A tyrosine on one of the target's helices, flanked by acidic side chains, marked the site for a 63-residue minibinder. The target was a lysozyme inhibitor LprI family protein from Gammaproteobacteria, or possibly one domain of it. All structures and effects described here were computed, with each interface assessed in a predicted complex rather than measured.

Target sequence: MNVKFWVFLTVFLSFNAFPGADLDDPCLAKNGGATAGYLCVDKKIKLTDIELNGSYKGAINRILVEAPDLEESFREAQRAWLKFKDSECEFIGSSLTSSPWTGVQIEECKLQMMKERIKYFNKVFVG

Starting binder: DDFVFTRDDETERKILLDFLADAIEAHPDGPAAGELRAARTLLESGRATSADFERVKKLLQSV

Co-folded model of the target and the binder:
């Protein structure tokens, strides 16, 4: 009984995790150009932002256990990082290309910085 | 209040306005031309909500 239930849940999740047949997915668009590129990165940023917030909360929780006096300095570092990310990526995206691709490159820069920040947060006070 | 999620609405508005300008130029008499110009006016007004931004993105994807 438990084996059948477990297999059914696995198959169900596999079917639901694959909207690739949806012609509206901007990451799967053929000849979508810069518009599809931007919409694809925007979708990835929304998902990555959820992960970044989760990893940040995890790091805060470990800091509160291990070194509570450092909580505020960690929060201040994150506030500074948010400003840096936006300014750096505006410059990098604008320097790499011109309209209409500038927006795609700005947001791709943000996505990569967020992924690196997640890796950092996952190591803060671990261990 | 210190969550990483920060939508930079000014940057997104500028990017979407650029895409709307290109779409209007490419399809000046197309079936979506009225909607594209209305979306441009809404974003230029500075009163667009997050839901409005998402609707503009769907409009651009459909053109």
């Amino acid at each position: 009984m438990n084996v059948k239930f477990w297999v059914f849940l696995t198959v169900f999740l596999s079917f639901n995790a694959f909207p690739g047949a949806d012609l509206d997915d901007p990451c799967l668009a053929k000849n979508g150009g810069a518009t599809a590129g931007y919409l694809c990165v925007d979708k990835k940023i929304k998902l990555t932002d959820i992960e970044l917030n989760g990893s940040y909360k995890g790091a805060i929780n470990r800091i509160l256990v291990e070194a509570p006096d450092l909580e505020e300095s960690f929060r201040e570092a994150q506030r500074a990082w948010l400003k840096f990310k936006d300014s750096e990526c505006e410059f990098i995206g604008s320097s790499l290309t011109s309209s209409p691709w500038t927006g795609v490159q700005i947001e791709e820069c943000k996505l990569q910085m967020m992924k690196e920040r997640i890796k950092y947060f996952n190591k803060v006070f671990v261990g | 209040d210190d969550f990483v999620f920060t939508r930079d609405d000014e940057t997104e508005r500028k990017i979407l306005l650029d895409f709307l300008a290109d779409a209007i130029e490419a399809h000046p008499d197309g079936p979506a031309a009225g909607e594209l110009r209305a979306a441009r006016t809404l974003l230029e007004s500075g009163r667009a909500t997050s839901a409005d931004f998402e609707r503009v993105k769907k409009l651009l994807q459909s053109v």

The binder's N-terminal loop lay near target N53, K57, R75 and R79. Its first helix crossed the tyrosine, target Y38, and its third met target L39, D42 and K46.

## Round 1: L60E

Binder L60, in helix 3, only grazed target T35. L60E gave a far worse predicted binder. No reliable pose emerged; a charge may have been unwelcome where leucine could support the binder's own core.

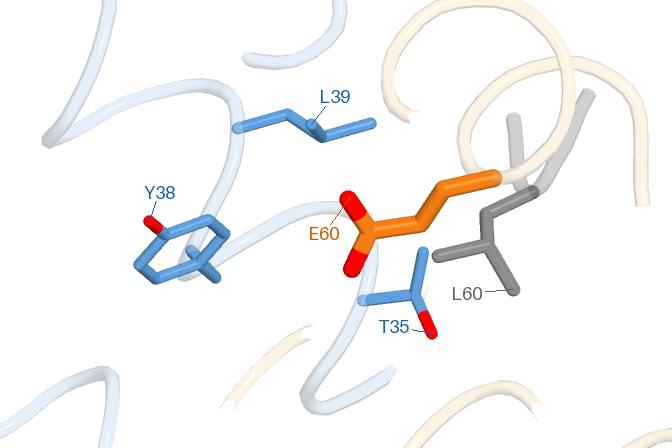
L60E laid onto the earlier pose near target T35, Y38 and L39, with the old side chain gray, the new one orange and target residues blue. In every panel, a dashed line is a polar contact in that particular model; only those that persist from model to model count as bonds in the text.

## Round 2: K57F/Q61S

Binder K57 formed a salt bridge with target D42, Q61 hydrogen-bonded to the backbone of target D24, and both rested against target L39. The best design so far was predicted to bind far better than this variant. The model could not place it confidently, perhaps because phenylalanine lacked the charge and serine the reach.

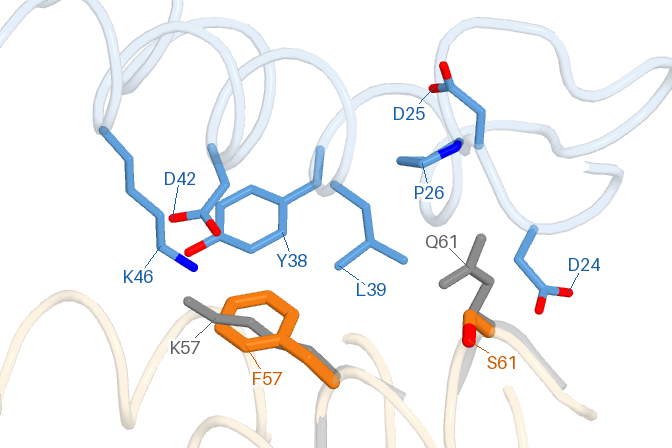
K57F/Q61S laid onto the earlier pose near target D24, L39 and D42.

## Round 3: T11N

Binder T11, in helix 1, brushed target E90, I106, E107 and K110. T11N left the modelled interaction essentially undisturbed. Asparagine still skimmed E90 and K110, suggesting a peripheral position.

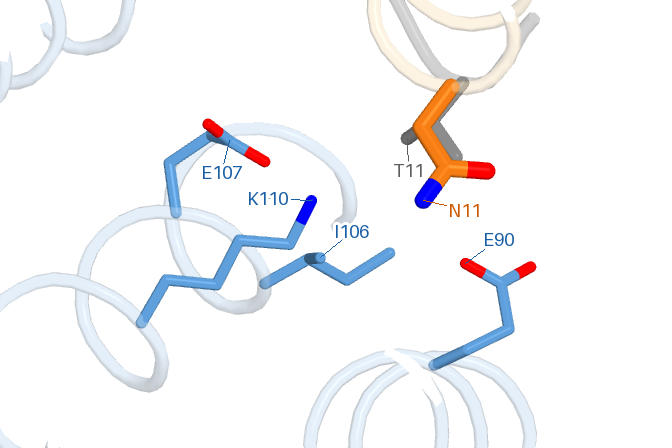
T11N beside target E90, I106, E107 and K110.

## Round 4: V4A/R7L

In the binder's loop, V4 lightly touched target N53 and L82, and R7 target D42. With V4A/R7L, predicted binding dropped sharply. No dependable pose remained, and such light contacts did not explain the loss or single out either mutation.

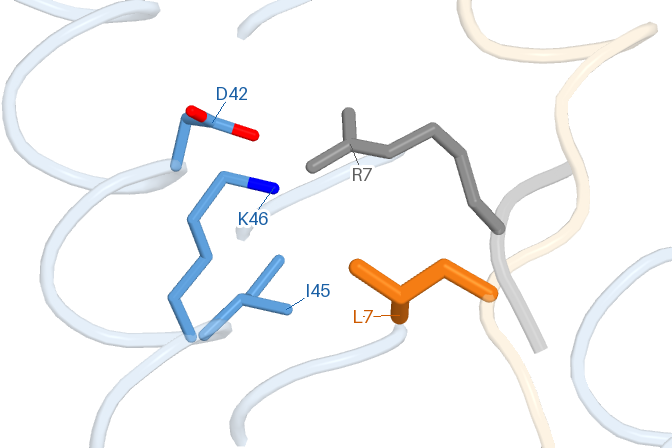
R7L near target D42, I45 and K46.

## Round 5: F3E/D18Q

Binder F3 leaned on target K57, while D18, in helix 1, had no lasting contact. The pair made a better predicted binder and was carried forward.

E3 formed salt bridges with target R75 and R79, hydrogen-bonded to Y56 and lay against Q78. Binder Q18 brushed target S99, and binder R7 settled against target I45. An acid plausibly suited the arginine patch, although neither mutation was tested alone.

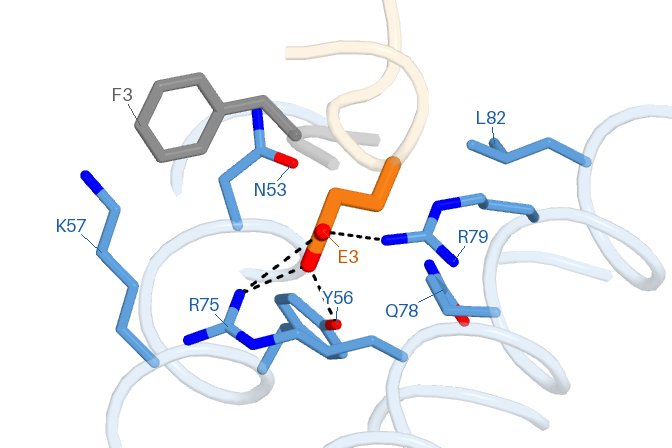
F3E among target Y56, K57, R75, Q78 and R79.

## Round 6: V4I/K14R

Binder V4 now rested on target N53, and K14, in helix 1, hardly reached target E90. The variant was predicted to outperform the best design so far and replaced it.

The larger I4 covered target Y56 as well as N53, and R14 formed a salt bridge with E90. Either gain could have outweighed the loss of a hydrogen bond between binder E12 and target Y38.

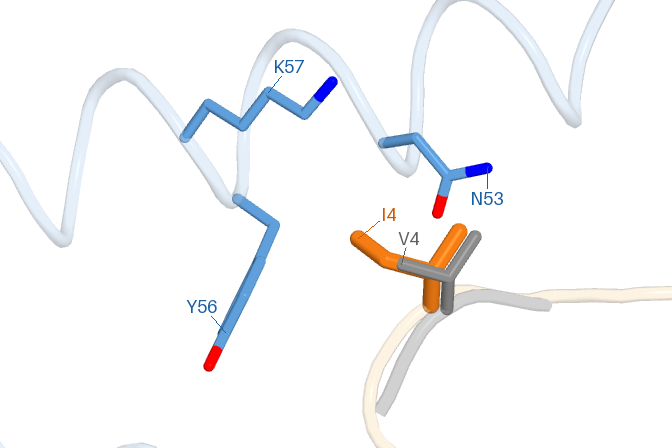
V4I beside target N53, Y56 and K57.

## Round 7: E12D

Binder E12, in helix 1, sat close to the similarly charged target D42. E12D severely undermined the modelled interaction. Aspartate hydrogen-bonded to target Y38 but lay near both D42 and E107, so the shorter side chain probably held its charge in a more repulsive spot.

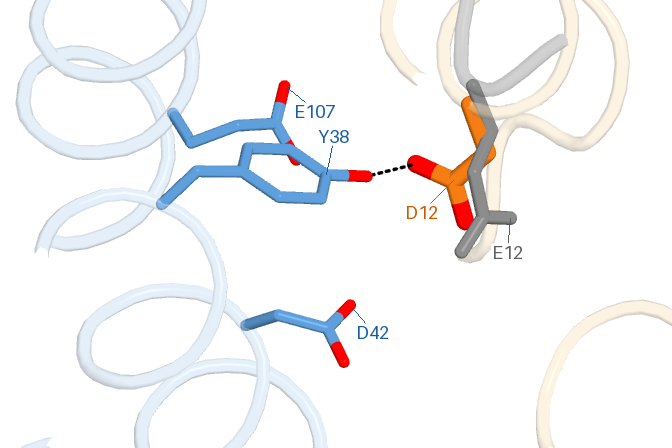
E12D among target Y38, D42 and E107.

## Round 8: D2Y

Binder D2 lay against target R79 in a salt bridge. With tyrosine there, predicted binding fell. Y2 merely grazed target N53, Q78 and L82, and binder F5 lost its packing against target D49, L52 and L82. Although binder L16 gained contact with target Y38, the loop appeared to have lost an anchor.

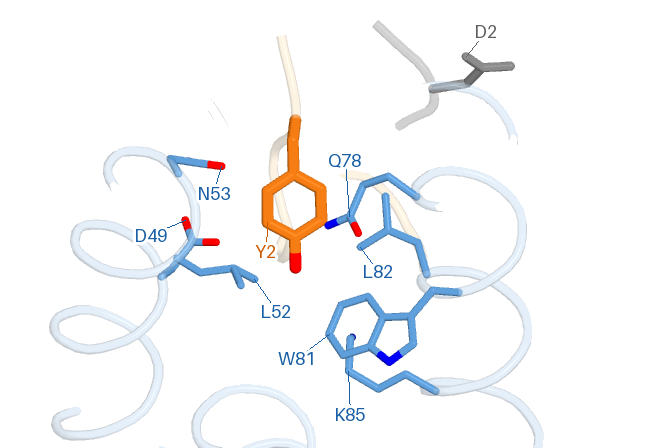
D2Y near target N53, Q78 and L82, with the old binder laid onto the new pose.

## Round 9: L16P

Binder L16 made only glancing contact with target Y38. L16P produced a much poorer predicted binder. Proline kept that contact and binder F19 reached target P100, so the cost more likely lay in helix 1 itself, where proline could not donate a backbone hydrogen bond.

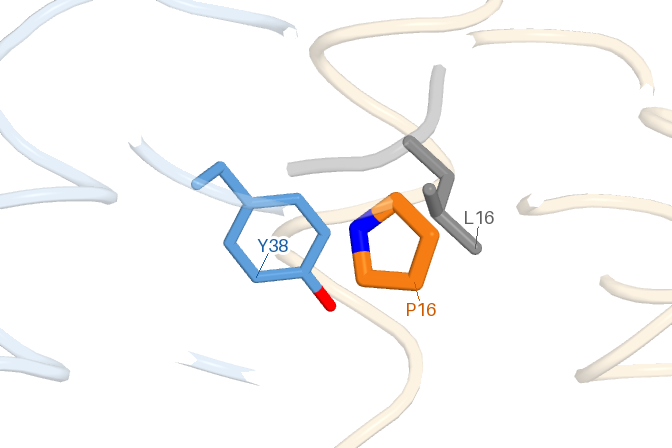
L16P beside target Y38.

## Round 10: R14K/E54A

Binder R14 paired with target E90, and E54, in helix 3, with target K46, despite lying near the acidic D42. The best design so far remained the better predicted binder. Neither replacement held a steady contact, and the loss of either salt bridge could have been responsible.

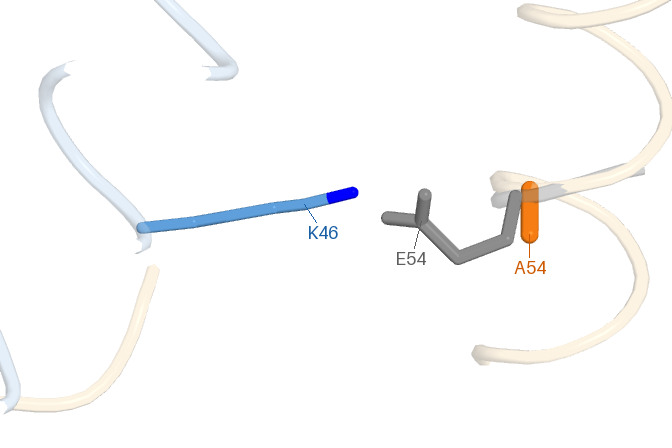
E54A near target K46.

## Round 11: E54K

This round reversed the charge of binder E54, the partner of target K46. The modelled interaction weakened. Lysine found no stable partner, not even target D42, though binder Q61 gained contact with target P26. The bridge to K46 was apparently worth the nearby like charge.

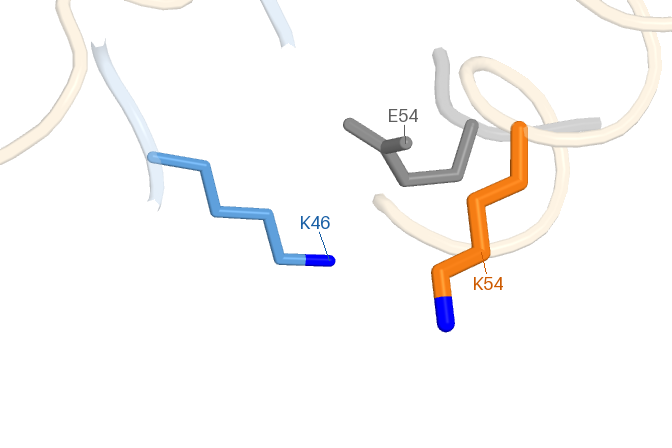
E54K near target K46.

## Round 12: D22M

Binder D22, in helix 1, scarcely touched target P100. With D22M, predicted binding rose, and the mutation was kept. Methionine packed against the proline, whose nonpolar ring probably suited a flexible hydrophobic side chain better than a carboxylate.

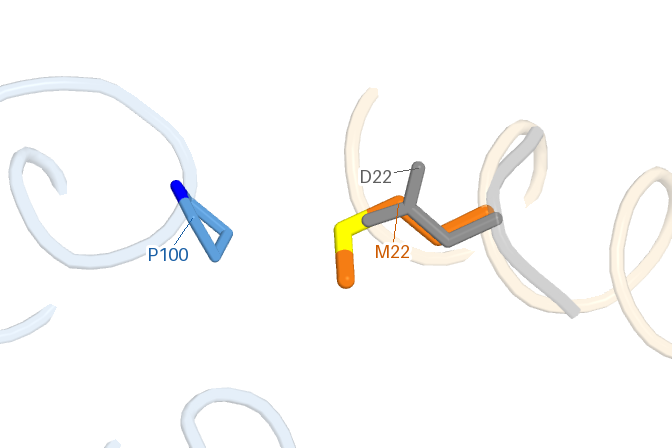
D22M beside target P100.

## Round 13: D8N/I15W

Binder D8, in the loop, lay near the acidic target D86, while I15 nestled against target Y38, G103 and E107. The pair brought no clear change in predicted binding and was not kept.

N8 had no steady contact. W15 spread across target Y38, S99, P100, T102, G103 and I106, and binder L16 and L60 gained packing. However, binder D9 approached target D86 and binder Q61 left target L39, so gains and losses may have cancelled.

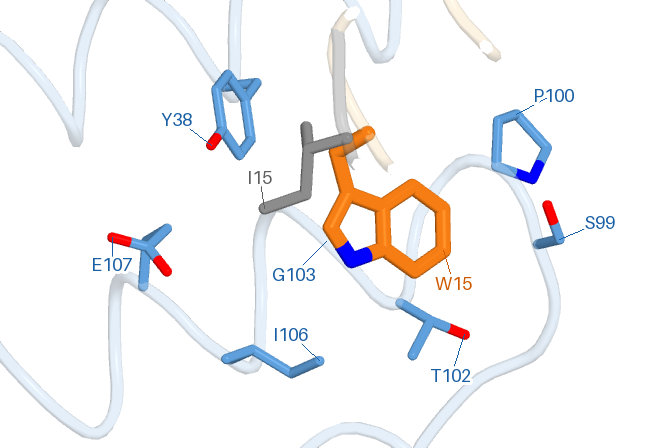
I15W among target Y38, S99, P100, G103 and I106.

## Round 14: E12D

E12D was tried again, now alongside M22, with binder E12 still near target D42. The best design so far was predicted to bind better. D12 again lay near target D42 and E107, while binder I4 lost target Y56 and binder R7 lost target I45. The recurring charge clash supported repulsion as the cause.

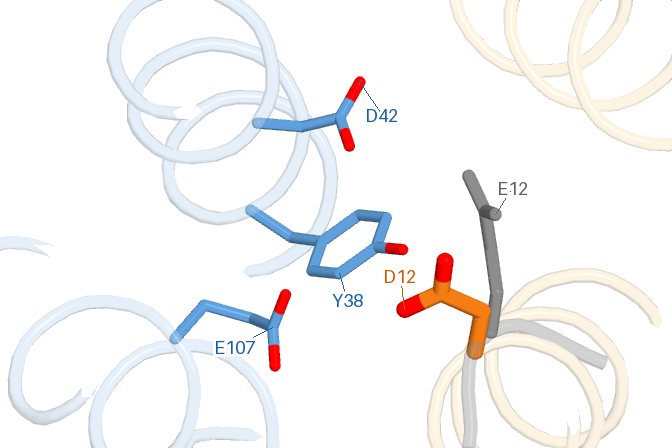
E12D near target Y38, D42 and E107.

## Round 15: D8N

Here only binder D8, the neighbour of target D86, was changed. The modelled interaction was essentially unaffected. Asparagine brushed target D86 and K110, so the like charge had apparently cost little. By inference, I15W had also been roughly neutral.

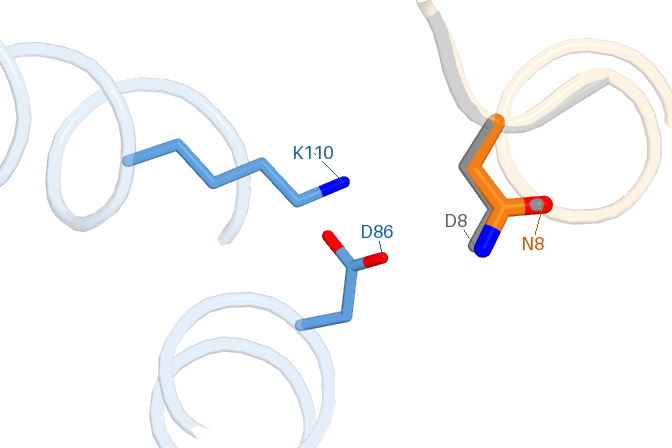
D8N near target D86 and K110.

## Round 16: D1N/R7D

Binder D1 had no persistent contact, whereas R7 bridged target D42 and E107 and lay against I45. With D1N/R7D, predicted binding fell steeply.

N1 grazed target R75. D7 paired with target K110 but sat near the acidic D86 and E107, while binder D2 lost target R79 and binder E3 lost its packing on target R75. Charge reversal was the likelier cause, though it was not isolated.

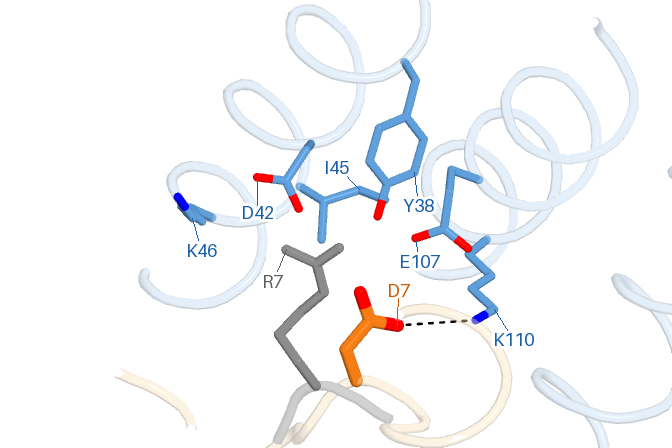
D1N/R7D shown at position 7, near target D42, E107 and K110.

## Round 17: D2Q/R14Y

Binder D2 and R14 formed salt bridges with target R79 and E90, respectively. The double mutant was a worse predicted binder. Q2 still lay against R79 but without charge pairing, and Y14 had no steady contact. Either loss could have accounted for the decline.

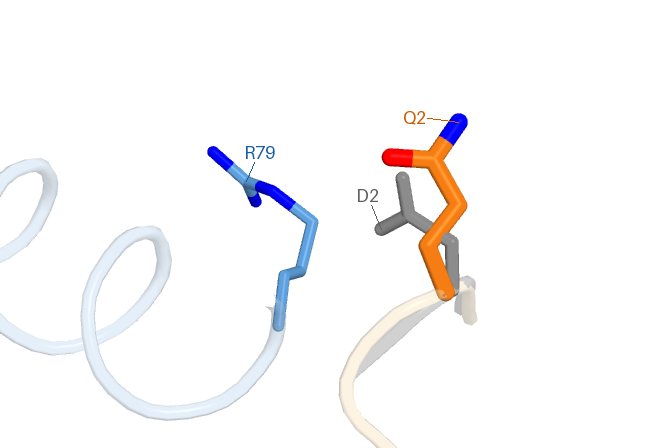
D2Q beside target R79.

## Round 18: I4L/Q61K

Binder I4 covered target N53 and Y56, while Q61 touched target L39 and hydrogen-bonded to the D24 backbone. The variant was predicted to roughly match the best design so far, which was retained. L4 kept its predecessor's contacts and added target K57, and K61 preserved those of glutamine. Similar shape and reach seemed sufficient.

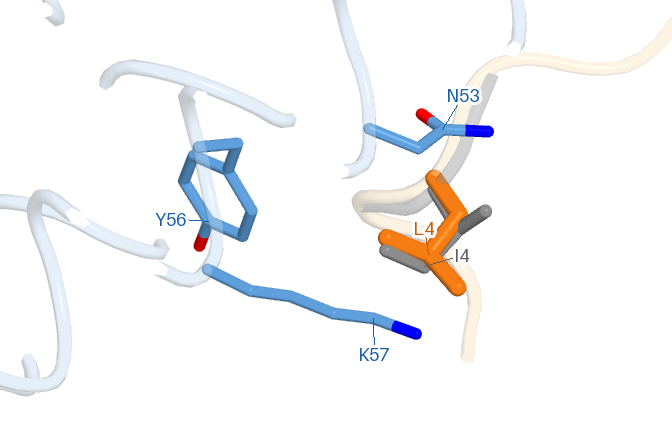
I4L beside target N53, Y56 and K57.

## Round 19: R7V

Binder R7, which spanned target D42, I45 and E107, was mutated alone. R7V weakened the modelled interaction. Valine made no lasting contact, and binder F5 lost its packing on target L52 and L82 and its backbone hydrogen bond to N53. Arginine therefore seemed both to complement the acids and to steady the loop.

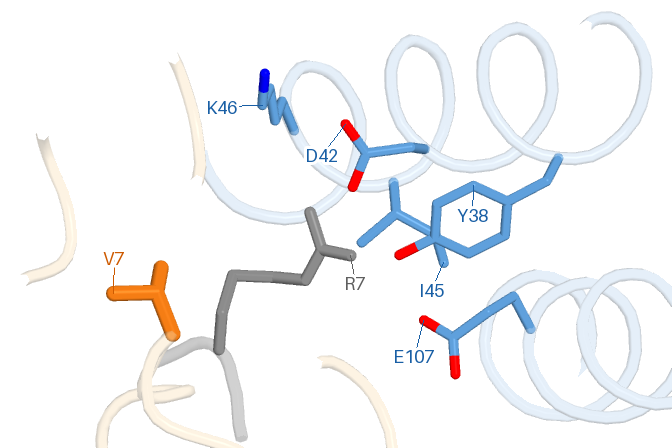
R7V near target D42, I45 and E107.

## What the target favored

The best design overall came from round 12 and carried F3E/V4I/K14R/D18Q/D22M. It had a confidently modelled interface and was predicted to bind far better than the start.

Final binder: DDEIFTRDDETERRILLQFLAMAIEAHPDGPAAGELRAARTLLESGRATSADFERVKKLLQSV

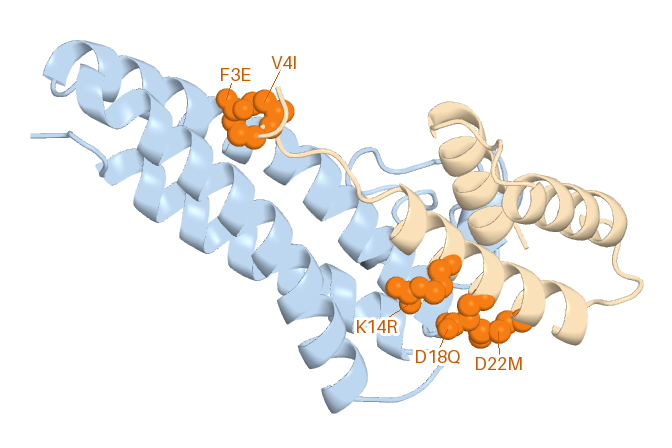
The final complex, with the target pale blue, the binder pale orange and side chains that differ from the start as orange spheres.

The predictions favored matched charges: acids at binder positions 2 and 3 for target R75 and R79, arginine at 7 for D42 and E107, arginine at 14 for E90, and glutamate at 54 for K46. Binder K57 also paired with target D42, though it was never changed alone.

Nonpolar side chains completed the modelled interface. Binder F5 sat among target I45, L52, L82 and M114, isoleucine or leucine at 4 covered Y56, binder I15 and F19 met Y38, and methionine at 22 covered P100. Long polar side chains reached the target's loops, from position 18 to S99 and the P100 backbone, and from 61 to the D24 backbone.

The predictions disfavored removing the salt bridges, shortening binder E12 to aspartate, and placing proline at 16 or glutamate at 60. Asparagine at 8 or 11 was tolerated, and tryptophan at 15 widened contact without an evident predicted gain.